# Nanobody substitutions against a Bosea DUF6894 protein

A histidine in a loop, with an aspartate immediately after it, marked one edge of the site on the target, a DUF6894 domain-containing protein from Bosea. The rest of the site spanned neighbouring strands and an acidic helix. Every structure and outcome here came from structure prediction, and nothing was measured experimentally.

Target sequence: MPRFFITSDDGNGAVSHDGPVEFPDRNTATRDAQSSLADVAREKLPGVRRFKSSVKVDDEAGDEVYRASLEFKGQTGAEIRMAADESSDEADRAADDVAASLRSKPS

Starting nanobody: QVQLQESGGGLVQPGGSLRLSCAASGSVFGIHVMGWYRQAPGKQRELVAAITRLGPASYADSVKGRFTISRDNAKNTVYLQMNSLKPEDTAVYYCTARPLFVSSDYWGQGTQVTVSS

Here is the predicted structure of the unmutated complex.
Amino acid sequence: MPRFFITSDDGNGAVSHDGPVEFPDRNTATRDAQSSLADVAREKLPGVRRFKSSVKVDDEAGDEVYRASLEFKGQTGAEIRMAADESSDEADRAADDVAASLRSKPS
Amino acid sequence: QVQLQESGGGLVQPGGSLRLSCAASGSVFGIHVMGWYRQAPGKQRELVAAITRLGPASYADSVKGRFTISRDNAKNTVYLQMNSLKPEDTAVYYCTARPLFVSSDYWGQGTQVTVSS
Repeated sequence: MPRFFITSDDGNGAVSHDGPVEFPDRNTATRDAQSSLADVAREKLPGVRRFKSSVKVDDEAGDEVYRASLEFKGQTGAEIRMAADESSDEADRAADDVAASLRSKPS
Repeated sequence: QVQLQESGGGLVQPGGSLRLSCAASGSVFGIHVMGWYRQAPGKQRELVAAITRLGPASYADSVKGRFTISRDNAKNTVYLQMNSLKPEDTAVYYCTARPLFVSSDYWGQGTQVTVSS
């Protein structure tokens, strides 16, 4: 059976296991990767406001045969109201944003 | 983070059958591959069977046609049906699980299978 390498990332960095997984073909490997990613999303969604998860499938020759990602962004009513308040404050701060915009990405 | 609990081991006569079960608990989402390894005294641990989430399975040549691996994704449980058992199948059988997002496989504590007259 052909062998495939699975790499996954939940936002904390890409992770792979030491060895490949055997599948009958690439379509089966692809569907298995999709199913596994969906299972993780089902478990995470009740408990998070935001997540991004991805999976990548490579064959033994090193060719990427599949890639998928899921991203979820939810907001509570409080968060929606807070964003509306910040938009009002941003109108008051338009000068600050323009002045700092080319340098303003702290992280 | 994932605990694996094997059951179903025991003593059986040659030609007999056993069914092993392994239930995963804890953070059980995204378990991509489950499988069974075995280790006889004085020998290296060897893969017996592995099964993917959608059901493709692989087997060691020494067990093909005699052993069947299956998986219940809803219960996060893997099974090994062992038929036509031979004395050379005597070993500790370990359940394994490979989830997404971690680099290490999880291992059970093992269950003893003894095939003897």

Residues are numbered sequentially along each chain, not by an antibody scheme. Every substitution was in the nanobody, and each design was compared with the parent sequence, the best one up to that point.

## D105V

D105V left predicted binding about the same. In CDR3, D105 had only grazed target H17, and valine found no stable partner. Nanobody R98 shifted its hydrogen bond from the target's G19 backbone to that of D18. The aspartate was retained.

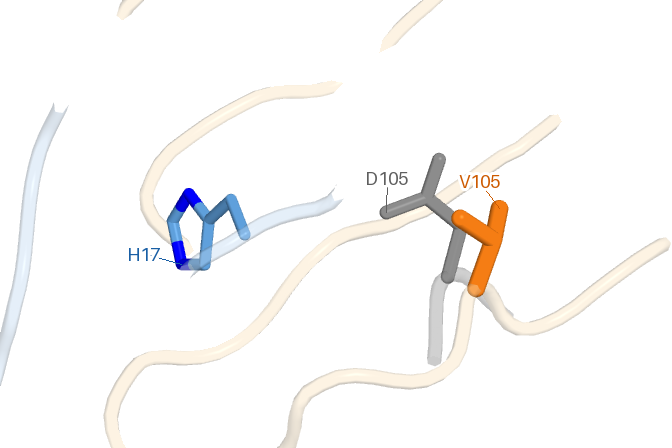
D105V beside target H17, with the old side chain gray, the new one orange and target residues blue. Dashes in these pictures mark polar contacts in a single prediction; the text counts only contacts that most of the models share.

## P99Y

P99Y underperformed in silico and was dropped. The backbone of P99, in CDR3, had hydrogen-bonded to target H17, whereas tyrosine gave no reliable binding geometry. Proline's rigidity may have helped shape the loop.

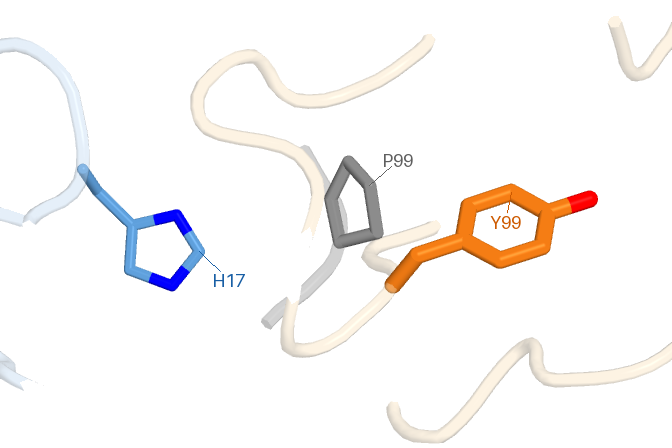
P99Y near target H17.

## F101L

With F101L, computed binding hardly moved. Leucine preserved this CDR3 position's backbone hydrogen bond to target S8 and its packing on S8, D9 and D10. It no longer reached V40 or S53, but nanobody L100 picked up V40, perhaps compensating. F101 stayed.

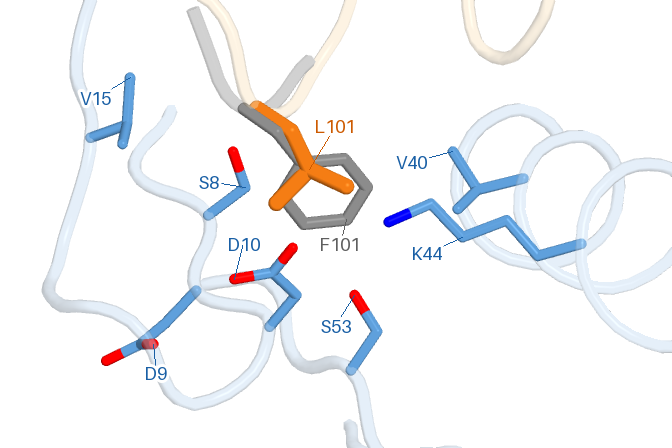
F101L among target S8, D9, D10, V40 and S53.

## T52Y

T52Y performed on a par with the parent sequence in silico. In CDR2, threonine had rested against target F23 and D32. Tyrosine kept F23 but traded D32 for packing on E22 and a hydrogen bond to its backbone. This apparently even exchange was not adopted.

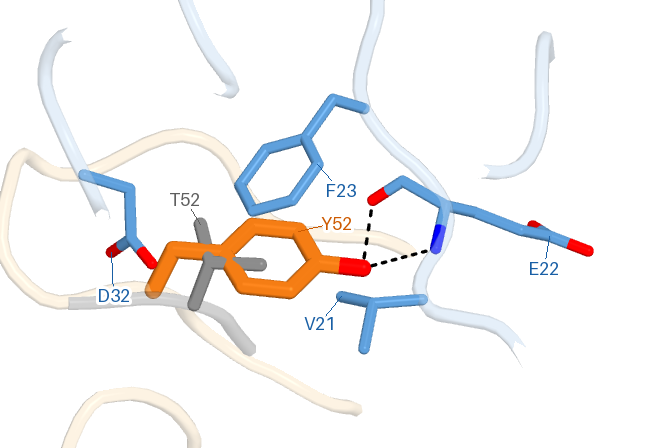
T52Y with target V21, E22, F23 and D32.

## L100V

L100V was predicted to diminish binding. L100, in CDR3, had bridged target S8 on a strand and S36 on the helix, and with valine the complex could not be modelled confidently. A shorter, beta-branched side chain may have fitted that gap poorly, and leucine was kept.

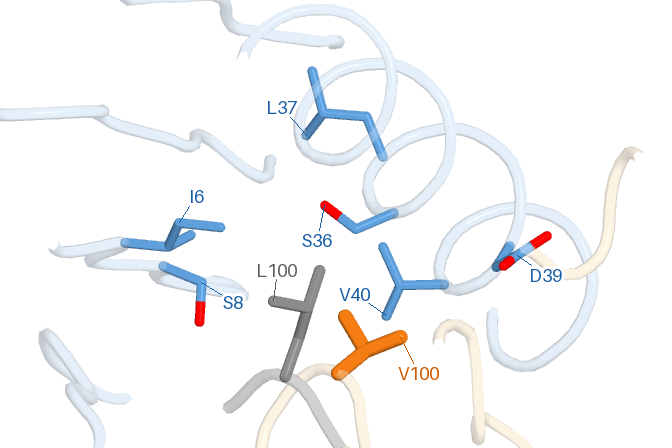
L100V near target I6, S8, S36 and V40.

## H32R

H32R made little difference in silico. The CDR1 histidine had packed on target I6 and hydrogen-bonded to D32. Arginine held I6, reached S36 and formed a salt bridge with D32. However, nanobody G30 lost its backbone hydrogen bond to target D39, possibly offsetting the charge pairing. Histidine remained.

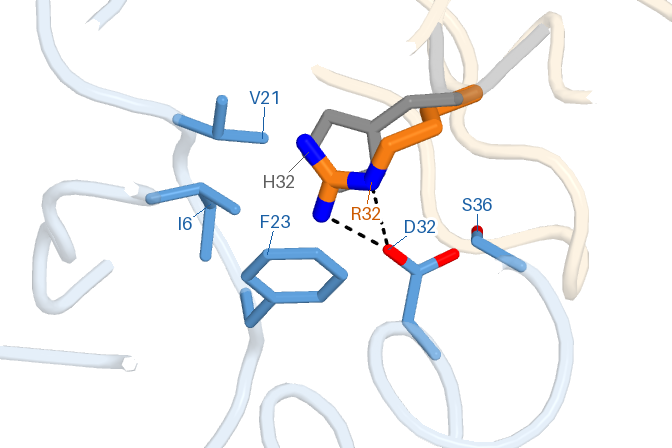
H32R among target I6, V21, F23, D32 and S36.

## F29S

F29S was predicted to boost binding, and this design became the parent sequence. The CDR1 phenylalanine had leaned on target E43 in the helix, while serine both touched it and hydrogen-bonded to it. A small polar group plausibly suited the carboxylate better than an aromatic ring. At target H17, nanobody D105 gained a hydrogen bond as P99 and V102 lost theirs.

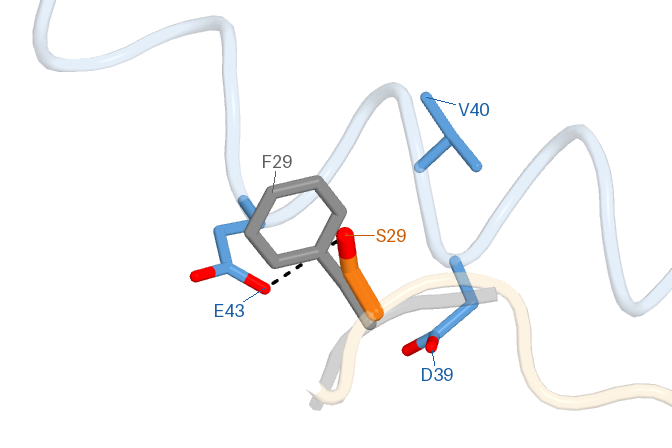
F29S beside target D39, V40 and E43.

## I31N

I31N underperformed by a wide margin in silico and was discarded. I31, in CDR1, had scarcely touched target D39, and asparagine made no lasting contact. Nanobody G30 lost its bond to D39, and R53 came away from target S35. Direct contacts did not explain so large an effect, so isoleucine may have supported the loop from within.

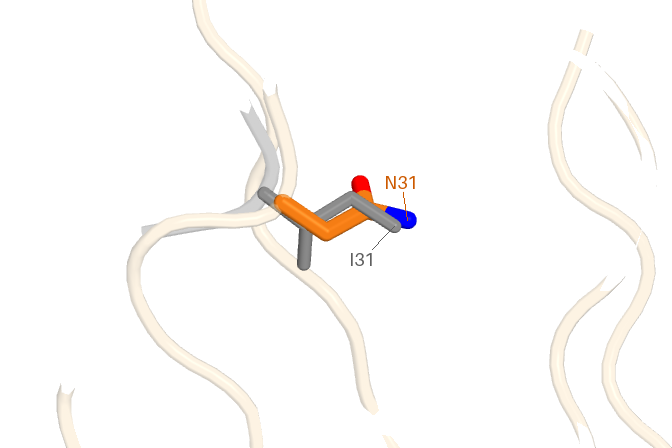
I31N, with no target residue close enough to be drawn.

## L54Q

Predicted binding diminished with L54Q. This CDR2 leucine had lain against target R31 and S35. Glutamine hydrogen-bonded to S35 and touched D32 but left R31, and nanobody G30 and R53 again lost their contacts with D39 and S35, respectively. Nonpolar packing on the helix seemed worth more than the new bond, and L54 was retained.

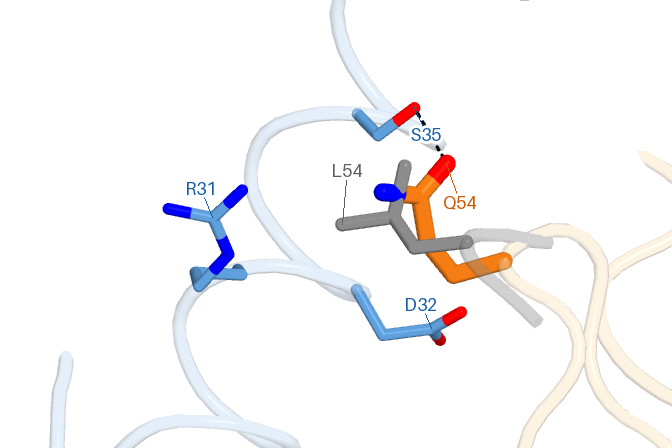
L54Q against target R31, D32 and S35.

## F101H

F101H underperformed the parent sequence in silico and was not kept. Histidine still hydrogen-bonded to target S8 and packed on S8, D9, D10 and V40, but lost S53. Leucine had also lost S53 without penalty, so the ring's polarity was the likelier cause.

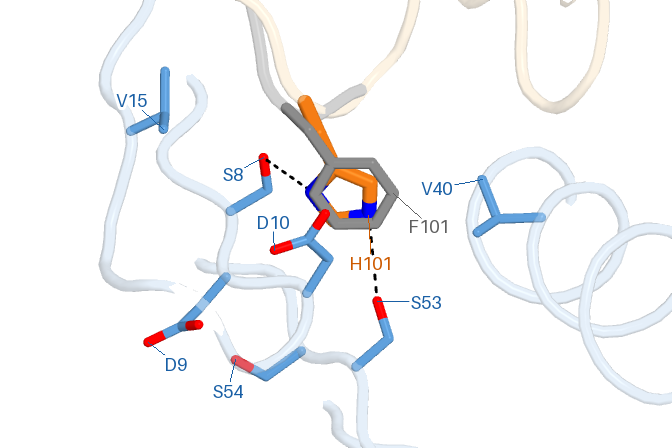
F101H among target S8, D9, D10, V40 and S53.

## P56T

P56T outperformed the parent sequence in silico and was carried forward alongside F29S. In CDR2, proline had contacted target P24 and T28, whereas threonine packed on M1 and F23. Nanobody T52 also gained a hydrogen bond to target D32. Removing the proline may have let the loop settle more closely around F23.

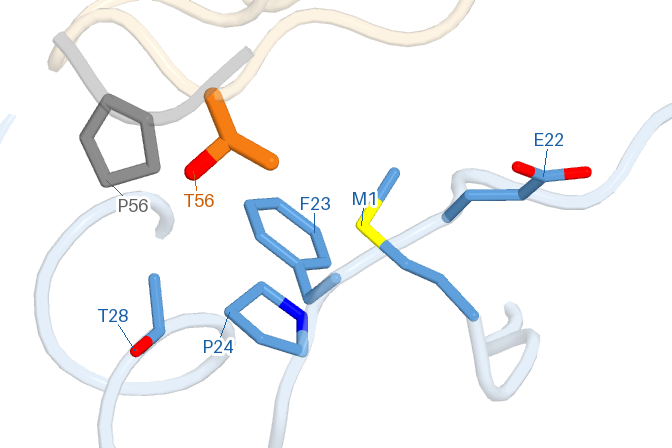
P56T with target M1, F23, P24 and T28.

## S103P

S103P was predicted to diminish binding and was set aside. In CDR3, S103 had made a backbone-to-backbone hydrogen bond with target D18, while proline only packed on V15. Proline lacks a backbone NH and restricts the chain, either of which could have broken the pairing. Nanobody G30 and R53 also lost contacts on the helix.

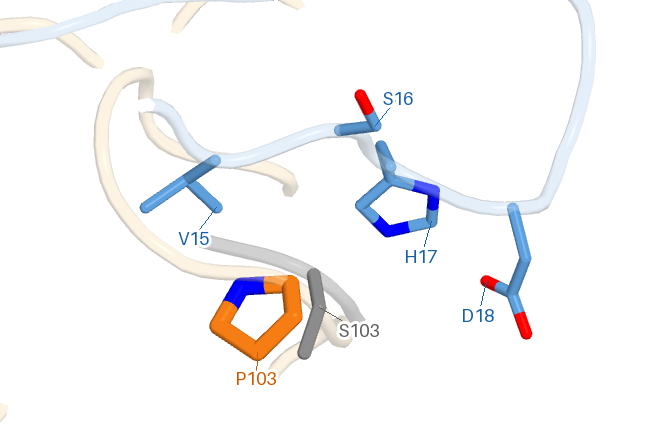
S103P along target V15, S16, H17 and D18.

## S29F

The reversal S29F underperformed in silico, so serine stayed. Phenylalanine touched target K44 as well as E43, the residue serine had contacted, while nanobody R98 lost a hydrogen bond to the target's P20 backbone. Serine was thus favored in both backgrounds, although its hydrogen bond to E43 had not persisted, suggesting that small size or polarity mattered more than that bond.

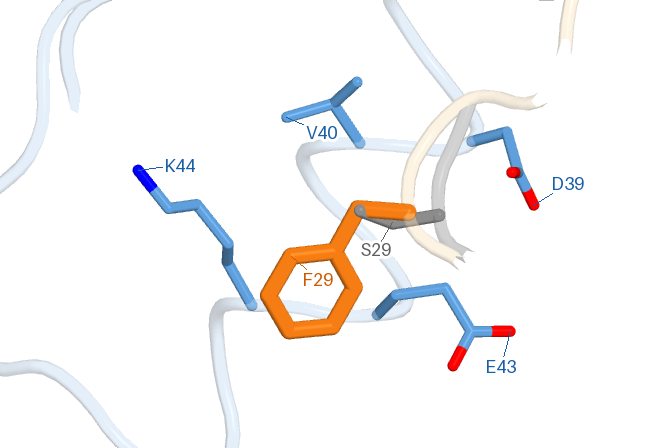
S29F beside target E43 and K44.

## S103R

Predicted binding was boosted by S103R, which joined the parent sequence. Arginine preserved serine's backbone pairing with target D18, then added packing and a salt bridge to the same residue, plus a backbone hydrogen bond to H17. Unlike proline, it seemed to leave the main chain free to pair while supplying a complementary charge.

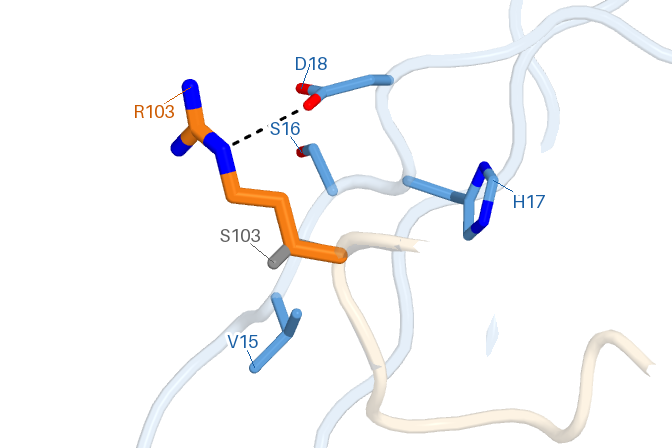
S103R along target V15, S16, H17 and D18.

## G30S

G30S underperformed in silico, and glycine was kept. The backbone of G30, in CDR1, had hydrogen-bonded to target D39, but serine merely brushed V40. Nanobody H32 also lost its packing on target V21, F23 and S36. Even a small side chain may have displaced the loop.

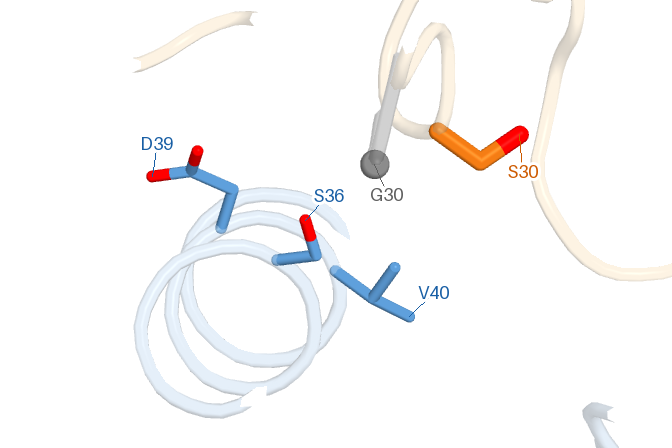
G30S near target S36, D39 and V40.

## T52Y in the later background

Here T52Y was predicted to diminish binding and was rejected. Tyrosine packed on target V21, E22 and F23 and again bonded to the E22 backbone, but gave up threonine's hydrogen bond to D32. Nanobody H32 gained a bond to S36 while losing packing on I6, V21 and S36. Threonine had lacked its D32 bond in the earlier comparison, which may explain why replacing it now cost more.

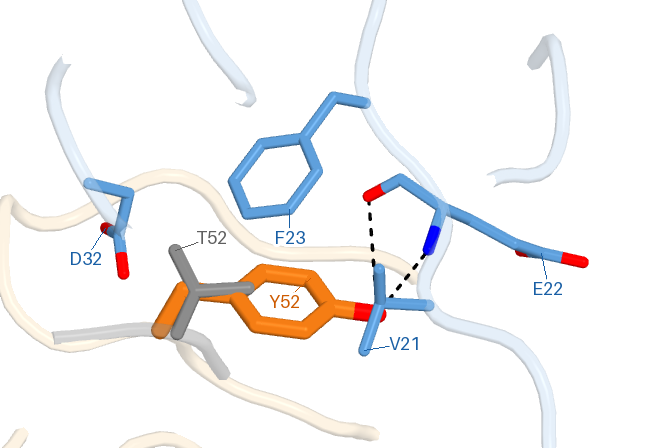
T52Y with target V21, E22, F23 and D32.

## V33L

V33L left computed binding essentially unchanged. Both side chains packed from CDR1 onto target V21. Nanobody S29 gained a backbone hydrogen bond to target E43, while H32 lost contact with V21 and F23 and its bond to D32. Valine was retained.

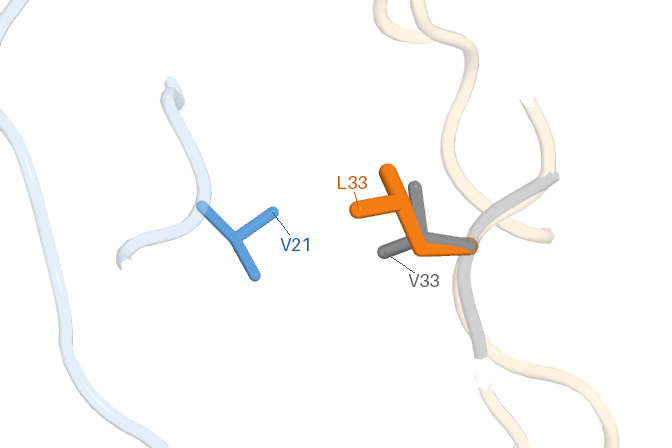
V33L against target V21.

## The resulting design

The best design combined F29S, P56T and S103R. It far outperformed the starting nanobody in silico, and its interface was predicted with confidence.

Final sequence: QVQLQESGGGLVQPGGSLRLSCAASGSVSGIHVMGWYRQAPGKQRELVAAITRLGTASYADSVKGRFTISRDNAKNTVYLQMNSLKPEDTAVYYCTARPLFVRSDYWGQGTQVTVSS

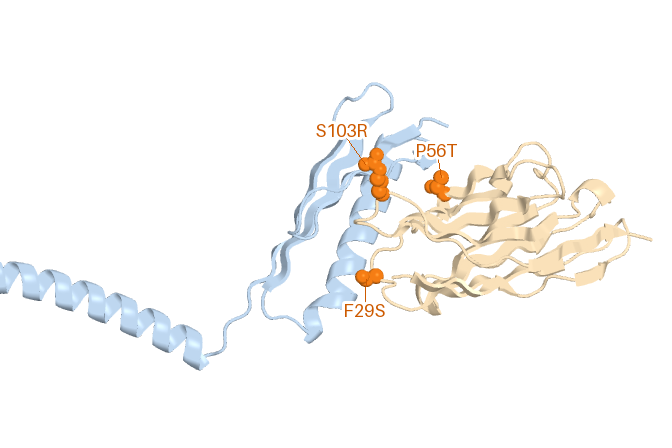
The whole final complex, with the target pale blue, the nanobody pale orange and side chains that differ from the start as orange spheres.

## What the predictions favored

At the target's H17 and D18 loop, the predictions favored arginine at nanobody position 103, with its backbone free to pair. Nanobody R98 and D105 also hydrogen-bonded to H17, although D105 was replaceable early on. Between the target's strand and helix, they favored leucine at 100 and a nonpolar side chain at 101, either phenylalanine or leucine.

Along the helix, the preferred nanobody residues were a small polar serine at 29 facing target E43, glycine at 30 beside D39, and leucine at 54 against R31 and S35. Nanobody R53 formed a salt bridge with target D39 but was never varied. Around target V21, F23 and D32, threonines suited nanobody positions 52 and 56, position 32 accepted histidine or arginine, and position 33 accepted valine or leucine.

The predictions argued against polar replacements at nanobody positions 31, 54 and 101, added bulk at 29, 30 and eventually 52, valine at 100, tyrosine at 99 and proline at 103. The steepest predicted loss came at I31, so a residue with almost no target contact was still worth preserving.